# Tuning a minibinder against an HxlR-family regulator

The target was an HxlR-family transcriptional regulator from an unclassified Clostridium, possibly just one domain of it.

Target sequence: MDDSNKECNSKNGMGCPVKNTLDIIGGKWKPYIIRILMINEVVRYNELKRQVDGITDMMLSQSLKELEQDNIIKRTQYNVIPPRVEYSLTERGKELSSVMSELSKWGRTQE

Starting minibinder, 94 residues: PLNLSKEEAKERIKENEDYLQDFIIFVEEHGNNEEVAKETFKYLYKSLYGIVGKESEEYRKLYEKIENEDLSSKEVAELMKKIIEIAEKKVEEQ

Folding the sequences together gives this model.
């Protein structure tokens, strides 16, 4: 049996590399958030909300929690007044740089 | 008179909105903290004072409320929203 990563069509998606990727970063909002953090390195919540057109607080908060749970982003809170909370990519999140670049490149040709 | 251009005032207001949101996240993570809430309110109040000016009785009354009442962090966040709204109205009048 060939256990290579090309088997999205042959084993009901079990072990499919594309599915593994989409389970972590898939959906309407997560690729956007990741891309913004790649460009800006460190972003506050309202900065993300302003840059992701159409996202609600519920969708943004949930997306950030899920990305944090998957160790794609990290939340840094500074113990100062006023409180400051920042989001950035983890090392795992930074590994997606070439993936996001290729998605953007293909997407640009589809206008 | 304002020491800030209209554009600078708008940027100052946006910065305070960002601080308010960060404070909301802080409260969600750490729970009610009246001291942090009051100090955060005072910081925003001072930051927006140059936009609002000394003549706003509404603005001044909110500061008095912070000093004279026992308010939860969530209630203080609502007062932060109100001082930001007052500053926004002042900028729009220009």
């Amino acid at each position: 049996m060939d256990d290579s990563n090309k088997e999205c069509n042959s084993k009901n998606g079990m072990g499919c590399p594309v599915k593994n990727t989409l389970d972590i970063i898939g959906g309407k909002w997560k690729p956007y958030i990741i891309r913004i953090l790649m460009i800006n390195e460190v972003v506050r919540y309202n900065e993300l909300k302003r840059q992701v057109d159409g996202i609600t607080d519920m969708m943004l908060s949930q997306s950030l929690k899920e990305l944090e749970q998957d160790n794609i982003i990290k939340r840094t809170q500074y113990n100062v007044i006023p409180p400051r909370v920042e989001y950035s990519l983890t090392e795992r999140g930074k590994e997606l740089s070439s993936v996001m670049s290729e998605l953007s490149k293909w997407g640009r040709t589809q206008e | 008179p304002l020491n800030l251009s209209k554009e600078e005032a708008k940027e100052r207001i946006k910065e305070n909105e960002d601080y308010l949101q960060d404070f909301i996240i802080f409260v969600e993570e750490h729970g009610n903290n009246e001291e942090v809430a009051k100090e955060t309110f005072k910081y925003l109040y001072k930051s927006l004072y140059g936009i609002v000016g000394k003549e706003s009785e509404e603005y001044r009354k909110l500061y008095e409320k912070i000093e004279n009442e026992d308010l939860s962090s969530k209630e203080v966040a609502e007062l932060m929203k109100k001082i930001i709204e007052i500053a926004e109205k002042k900028v729009e009048e220009q």

The binder's first helix lay across the target's helical residues Tyr45, Asn46 and Arg50, the adjoining Arg44, and the strand residues Arg75, Gln77, Arg84 and Val85. Its second helix met a target loop containing Ile81, Pro82 and Pro83.

All structures and binding changes here came from a computational model, and none was measured. Each round mutated the parent sequence, meaning the best design up to that point. Mutated residues always belong to the binder, and their contact partners to the target.

## Round 1

The mutations were Asp18→Glu, Asp22→Glu and Glu39→Met. On the first helix, Asp18 had hydrogen-bonded to the target's Asn46 and paired with Arg50, near Glu47. Asp22 had formed a salt bridge with Arg44, rested against Arg84 and Val85, and hydrogen-bonded to the Val85 backbone. Glu39, on the second helix, had touched Ile81.

The variant ranked far worse and could not be placed reliably. Both glutamates kept their charge, so the extra length may have mattered, though Met39 could also have been responsible.

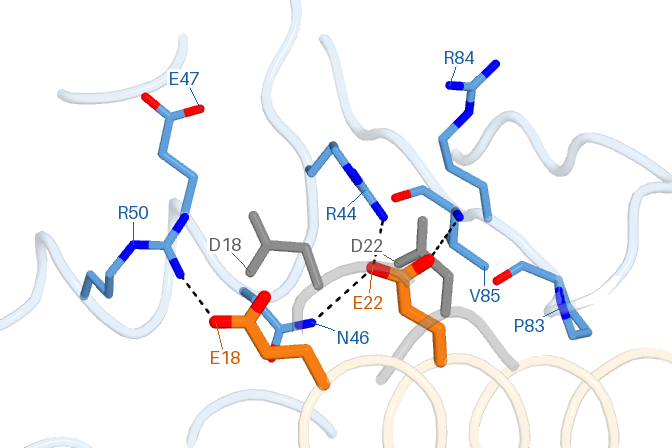
Asp18→Glu and Asp22→Glu near target Arg44, Asn46, Arg50 and Val85, with old side chains gray, new ones orange and target residues blue. These views use one predicted model apiece and draw its polar contacts as dashes; the discussion ignores those that don't recur across predictions.

## Round 2

Lys14→Trp, Asp18→Trp and Tyr19→Ile all fell on the first helix. Lys14 had leaned against the target's similarly positive Arg50, Asp18 had engaged Asn46 and Arg50, and Tyr19 had touched Arg44 and Pro82.

This was computed to be strongly unfavorable, with no trustworthy complex. Tryptophan cannot reproduce an aspartate's salt bridge, which offered one possible explanation.

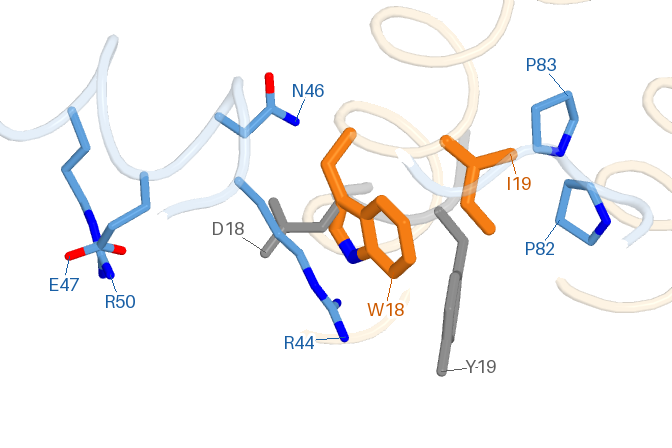
Asp18→Trp and Tyr19→Ile beside target Arg44, Asn46, Arg50 and Pro82.

## Round 3

Next came Phe26→Met, His30→Ile and Glu39→Asp. Phe26 had rested on the target's Pro83, His30 had hydrogen-bonded to Gln77, and Glu39 had met Ile81.

The design ranked better and became the parent sequence. Met26 reached both Gln77 and Pro83, Ile30 only grazed Gln77, and Asp39 stayed against Ile81. The binder's Val36 moved from Pro83 to Ile81, while its Tyr19 lost Arg44. Flexible methionine may have fitted well, but with a hydrogen bond gone, the contacts did not clearly explain the gain.

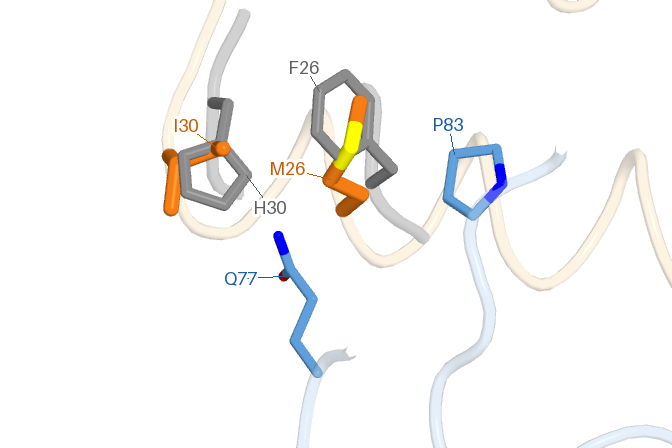
Phe26→Met and His30→Ile with target Gln77 and Pro83.

## Round 4

Gln21→Arg, Ile25→Phe and Asp39→Lys were tried together. Gln21 had lain against the target's Tyr45 and Asn46, Ile25 against Tyr45 and Val85, and Asp39 against Ile81.

The combination was expected to hurt badly, and its position on the target was uncertain. Larger side chains may have crowded Tyr45, and added positive charge may have suited this arginine-rich surface poorly.

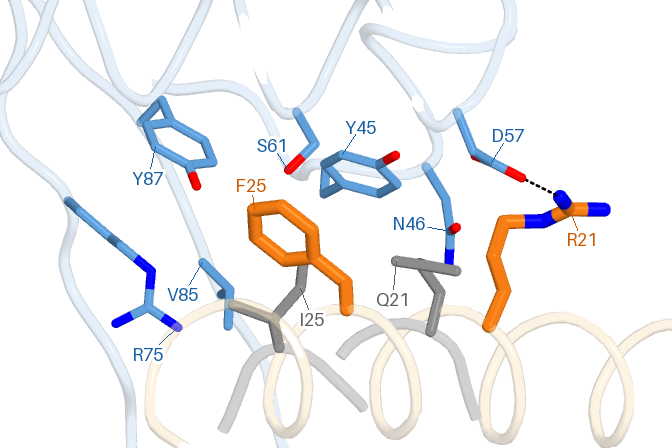
Gln21→Arg and Ile25→Phe around target Tyr45, Asn46 and Val85.

## Round 5

This round combined Tyr19→Trp, Asp22→Ala and Tyr43→Phe. Both tyrosines had contacted the target's Pro82, and Asp22 had bonded to Arg44 and the Val85 backbone.

The result ranked much lower. Both new rings still met Pro82, and Ala22 touched Pro83, Arg84 and Val85, but the salt bridge and backbone hydrogen bond were gone. Losing the carboxylate therefore seemed the likeliest cause.

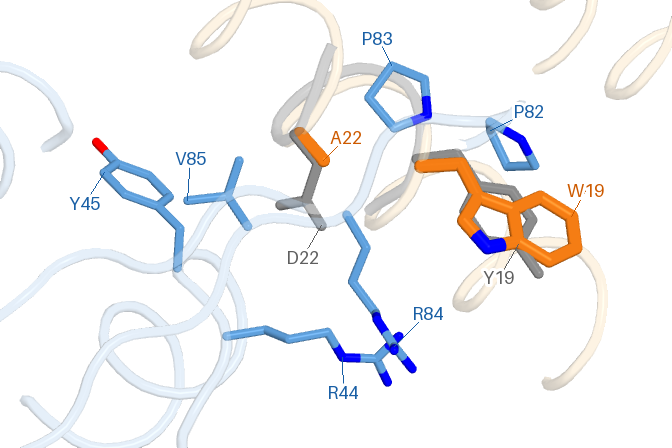
Asp22→Ala and Tyr19→Trp beside target Arg44, Pro82, Arg84 and Val85.

## Round 6

Gln21→Leu and Ile25→Phe replaced the pair against the target's Tyr45, while Tyr43→Val replaced a ring against Pro82.

The variant was expected to be a far weaker binder, and no dependable arrangement emerged. Phe25 was shared with round 4, making its bulk a suspect, although it was never tested alone.

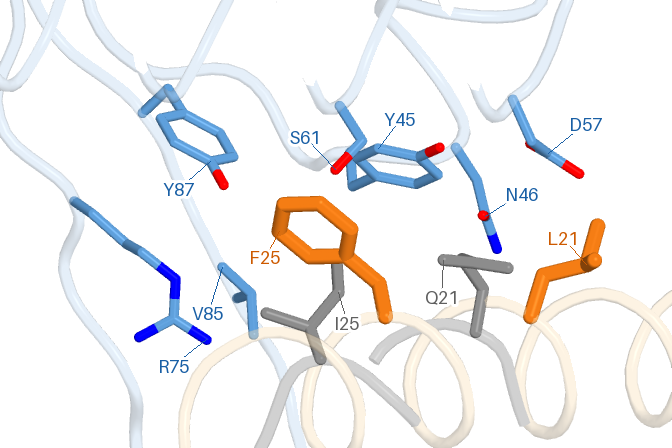
Gln21→Leu and Ile25→Phe near target Tyr45, Asn46 and Val85.

## Round 7

The mutations were Asp18→Val, Asp22→Glu and Val36→Leu. The aspartates had paired with the target's Arg50 and Arg44, respectively, and Val36 had touched Ile81.

These were computed to be highly unfavorable, leaving the binding mode unresolved. As in round 1, both aspartates had changed, and valine could supply neither the charge nor the hydrogen bond of Asp18.

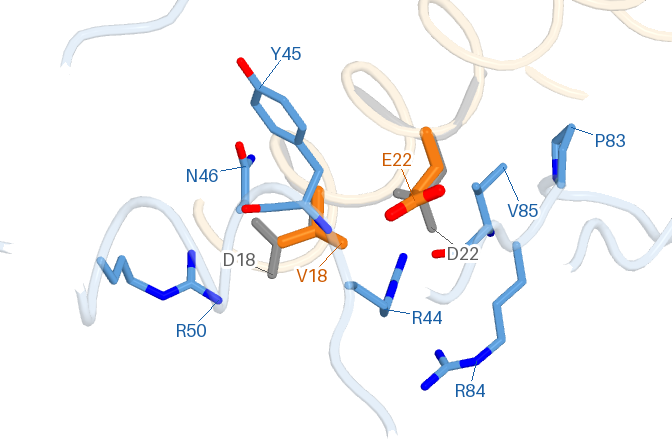
Asp18→Val and Asp22→Glu, overlaid on the parent's pose, with target Arg44, Asn46, Arg50 and Val85.

## Round 8

Glu17→Gln and Asp18→Tyr altered adjacent residues. Glu17 had only brushed the target's Asn46, whereas Asp18 had bonded to both Asn46 and Arg50.

The pair ranked far below the parent sequence and gave no credible complex. Because the first mutation was conservative and peripheral, suspicion fell mainly on the loss of Asp18.

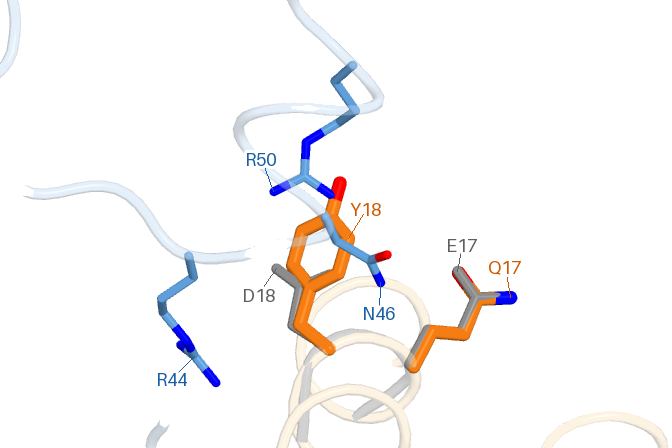
Glu17→Gln and Asp18→Tyr, superimposed on the parent's pose, near target Arg44, Asn46 and Arg50.

## Round 9

Lys14→Phe changed the neighbor of the target's Arg50. Thr40→Met and Tyr43→Ile changed second-helix residues that had both touched Pro82, with Thr40 also meeting Pro83.

The set was expected to hurt severely, and the binder could not be positioned with confidence. Both aspartates remained, so they were apparently not sufficient. The fit around the rigid prolines may have suffered.

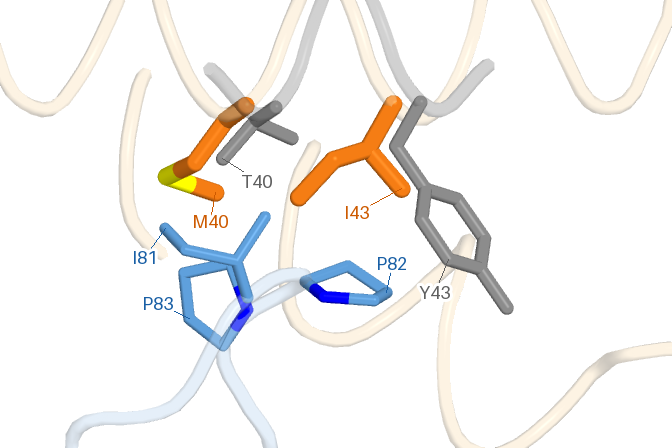
Thr40→Met and Tyr43→Ile, overlaid on the parent's pose, against target Ile81, Pro82 and Pro83.

## Round 10

Here the mutations were Asp22→Met, Met26→Gln and Tyr43→Trp. Asp22 had linked the target's Arg44 and Val85, Met26 had spanned Gln77 and Pro83, and Tyr43 had covered Pro82.

The design ranked much worse, without a reliable structure to inspect. Methionine could not replace the polar bonds of Asp22, a plausible contributor.

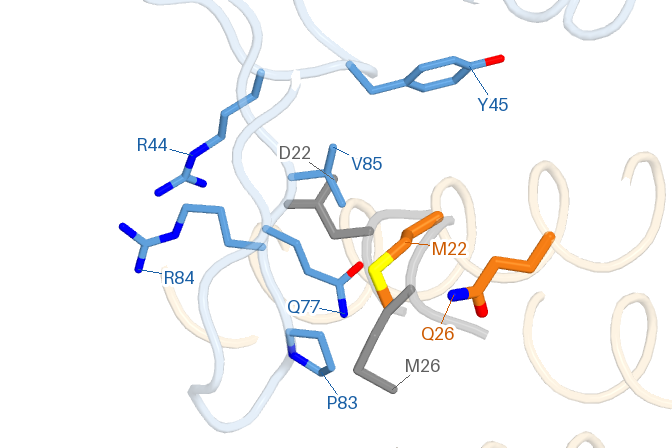
Asp22→Met and Met26→Gln among target Arg44, Gln77, Pro83 and Val85.

## Round 11

Lys14→Pro, Gln21→Lys and Asp22→Ser ran along the first helix. The original residues had met the target at Arg50, at Tyr45 and Asn46, and at Arg44, Arg84 and Val85, respectively.

This was computed to be very unfavorable, and the binder shifted. Pro14 touched Asn46, Lys21 found no lasting partner, and Ser22 met Pro83 and made a backbone hydrogen bond with Gln77. The binder's Asp18 left Asn46 and Arg50 for Arg75 and Tyr87, its Asn16 reached Tyr45, and its Tyr19 lost Pro82. Removing Asp22 may have let the helix slide, and proline may have distorted it.

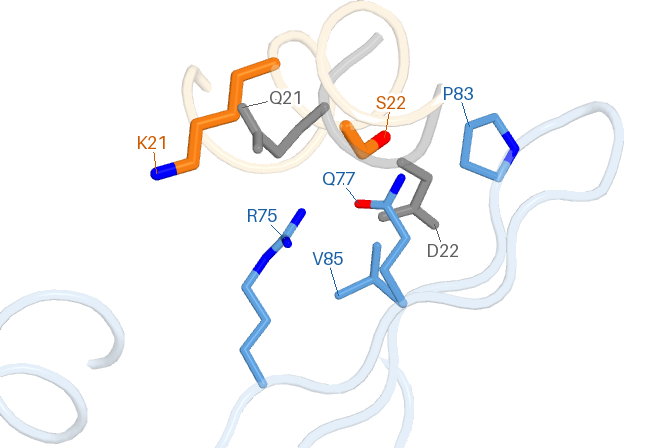
Gln21→Lys and Asp22→Ser, with the old binder laid onto the new pose, near target Arg75, Gln77, Pro83 and Val85.

## Round 12

Glu29→Asp, Ile30→Asn and Glu64→Asn followed. Glu29 had formed a salt bridge with the target's Arg75, Ile30 had skimmed Gln77, and Glu64, on the third helix, had no consistent target contact.

The variant ranked higher and was carried forward. Asp29 kept the salt bridge, Asn64 stayed off the interface, and Asn30 hydrogen-bonded to Gln77. Restoring a polar partner for that glutamine was the most plausible benefit.

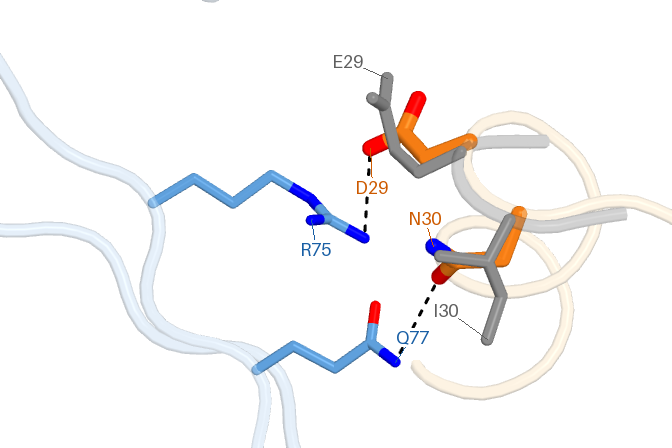
Glu29→Asp and Ile30→Asn facing target Arg75 and Gln77.

## Round 13

The mutations were Tyr19→Asn and Asp29→Tyr. Tyr19 had rested on the target's Pro82, and Asp29 had paired with Arg75.

Expected to be a stronger binder, this design became the parent sequence. Asn19 kept Pro82 and added a hydrogen bond to Arg44. Tyr29 gave up the salt bridge but lay against Arg75 and hydrogen-bonded to Glu68. Either new bond could have helped, and an acid at 29 was evidently dispensable.

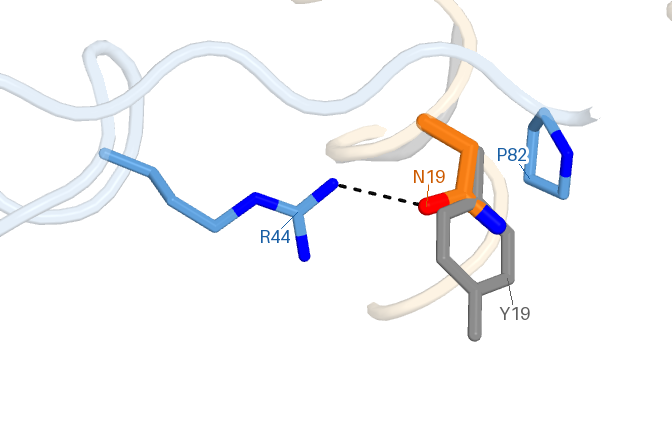
Tyr19→Asn with target Arg44 and Pro82.

## Round 14

Met26→Phe restored the starting residue where methionine had touched the target's Gln77 and Pro83. Asp39→Gln changed a contact with Ile81.

The ranking was essentially unchanged, so the parent sequence stayed. Both new residues kept the same partners, and the binder's Val36 regained Pro83. These positions seemed tolerant, which cautioned against crediting methionine alone for round 3.

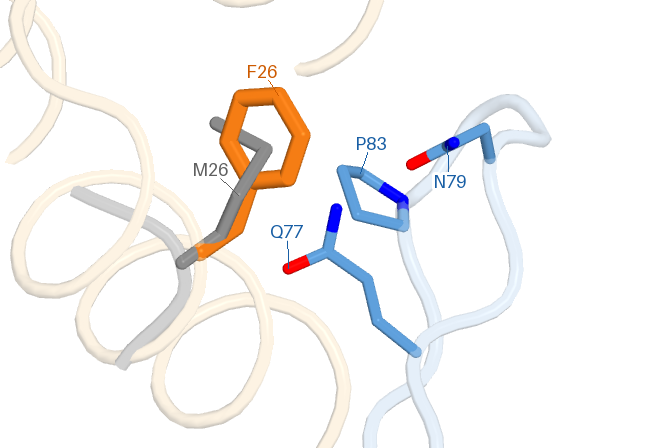
Met26→Phe beside target Gln77, Asn79 and Pro83.

## Round 15

Asn19→Met and Asp22→Glu changed two partners of the target's Arg44, while Glu28→Trp replaced a residue forming a salt bridge with Lys65.

The variant ranked far lower and had no convincing placement. Two polar partners had become hydrophobic, and glutamate may again have been too long to serve both Arg44 and the Val85 backbone.

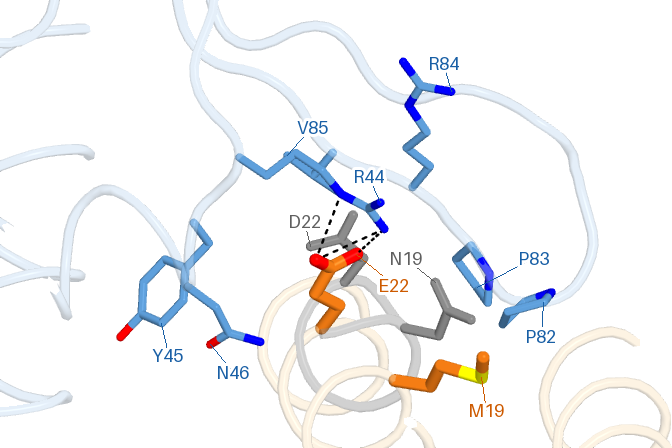
Asn19→Met and Asp22→Glu around target Arg44, Pro82 and Val85.

## Round 16

Ile25→Met, Met26→Gln and Val36→Glu replaced three hydrophobic residues. Ile25 had touched the target's Tyr45 and Val85, Met26 its Gln77 and Pro83, and Val36 its Ile81.

The mutations were computed to be unfavorable. Met25 kept Tyr45 but lost Val85, Gln26 retained both partners, and Glu36 only brushed Val80, Ile81 and Pro83. Looser nonpolar packing, including a charge beside the hydrophobic loop, probably contributed.

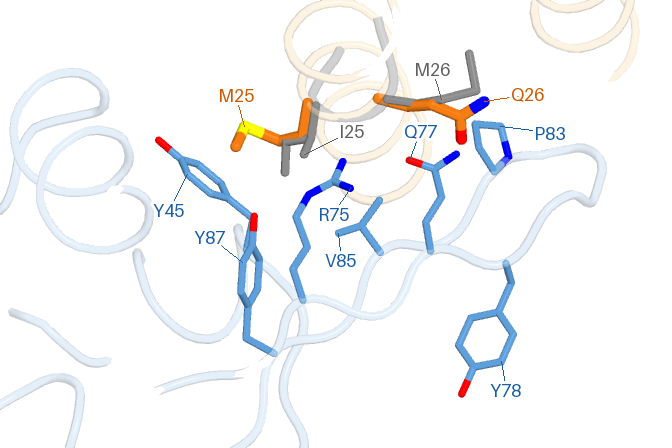
Ile25→Met and Met26→Gln near target Tyr45, Gln77, Pro83 and Val85.

## Round 17

This round introduced Asp22→Gly, Ile25→Lys and Glu28→Lys. The acids had paired with the target's Arg44 and Lys65, and Ile25 had sat against Tyr45 and Val85.

The design was expected to be a much weaker binder. Gly22 scarcely reached Pro83 and Val85, Lys28 had no stable partner, and the binder's Tyr29 lost its bond to Glu68. Lys25 kept the old contacts and added hydrogen bonds with Ser61 and, through the backbone, Arg75. The binder's Asp18 also gained a backbone bond with Arg44, and its Val36 touched Pro83. These additions apparently could not offset the lost salt bridges.

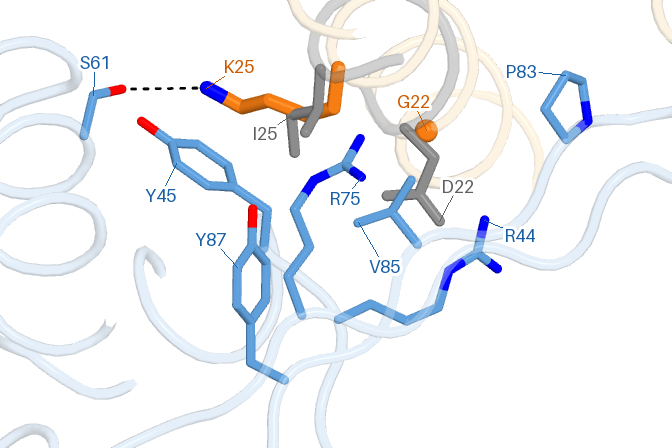
Asp22→Gly and Ile25→Lys with target Arg44, Tyr45, Ser61, Arg75 and Val85.

## Round 18

Gln21→Leu and Ile25→Trp again changed the pair against the target's Tyr45. Tyr29→Lys replaced the partner of Glu68 and Arg75.

The outcome was a far worse ranking. Leu21 kept only Asn46, Trp25 held Tyr45 but traded Val85 for Ser61, and Lys29 lay against Arg75 without bonding to Glu68. Poorer packing and adjacent positive charges were both plausible costs.

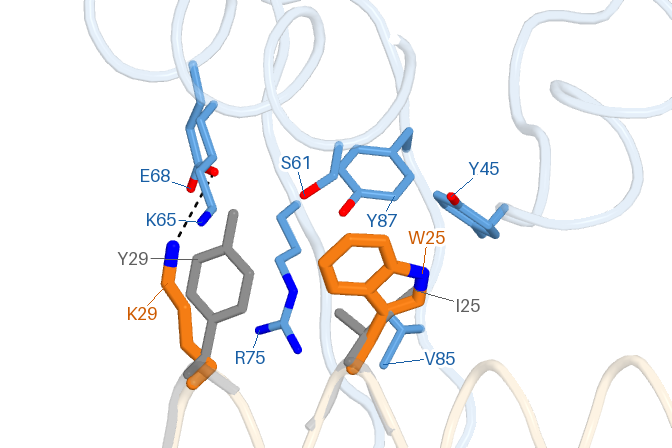
Ile25→Trp and Tyr29→Lys among target Tyr45, Ser61, Glu68, Arg75 and Val85.

## Round 19

Phe23→Trp, Thr40→Leu and Tyr43→Ile surrounded the target's loop. Phe23 had touched Pro83, Tyr43 had touched Pro82, and Thr40 had met both.

The variant ranked worse and was not kept. Trp23 and Leu40 retained their partners, Ile43 moved from Pro82 to Ile81, and the binder's Met26 gained Val85. Losing the ring against Pro82 may have mattered, though the contacts left the cause unclear.

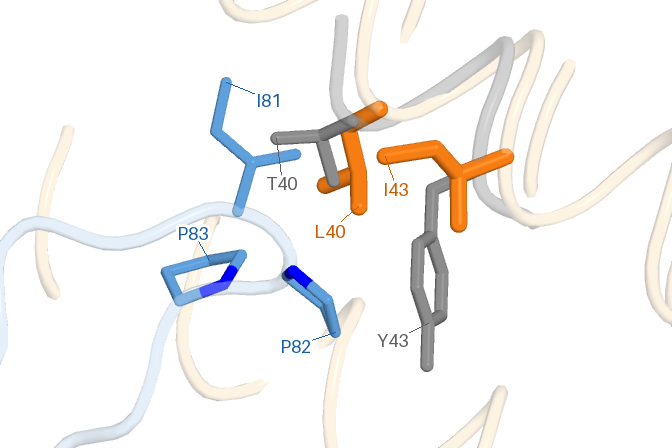
Thr40→Leu and Tyr43→Ile beside target Ile81, Pro82 and Pro83.

## The resulting design

The best design came from round 13. It ranked far better than the start and had a confidently predicted interface. Its net mutations were Tyr19→Asn, Phe26→Met, Glu29→Tyr, His30→Asn, Glu39→Asp and Glu64→Asn.

Final sequence: PLNLSKEEAKERIKENEDNLQDFIIMVEYNGNNEEVAKDTFKYLYKSLYGIVGKESEEYRKLYNKIENEDLSSKEVAELMKKIIEIAEKKVEEQ

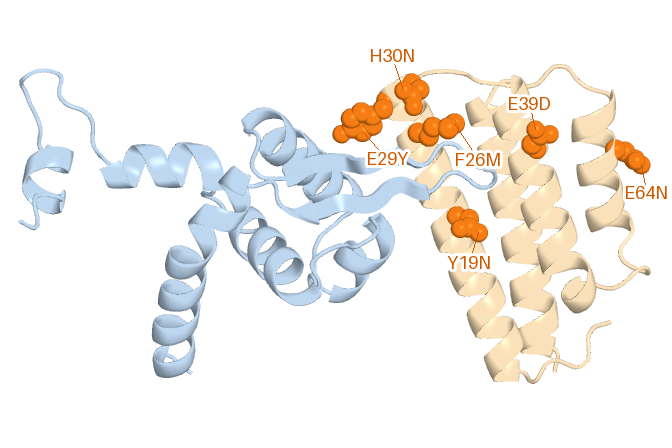
The final complex, with the target pale blue, the binder pale orange and side chains differing from the start as orange spheres.

## What this target wants

Mutations always came in groups, so preferences at single positions remain inferences. Above all, the predictions favored short acidic side chains at binder positions 18 and 22. Asp18 served the target's Asn46 and Arg50, and Asp22 its Arg44 and Val85 backbone. Every variant replacing either ranked far worse, even with glutamate.

Beside them, the predictions favored the binder's Gln21 and compact, branched Ile25 against the target's Tyr45, with Ile25 also covering Val85. The preferred design added polar partners around this core: Asn19 for the target's Arg44, Asn30 for Gln77, and Tyr29 for Glu68 and Arg75. Its Glu15 and Glu28 paired with the target's Arg44 and Lys65.

Around the target's Ile81, Pro82 and Pro83, the predictions favored keeping the binder's Phe23, Val36, Thr40 and Tyr43. Position 26 accepted methionine or phenylalanine, and position 39 aspartate or glutamine. They argued against replacing either central aspartate, putting bulky rings at 25, reshaping the contacts with the prolines, or adding positive charge opposite the target's arginines and Lys65.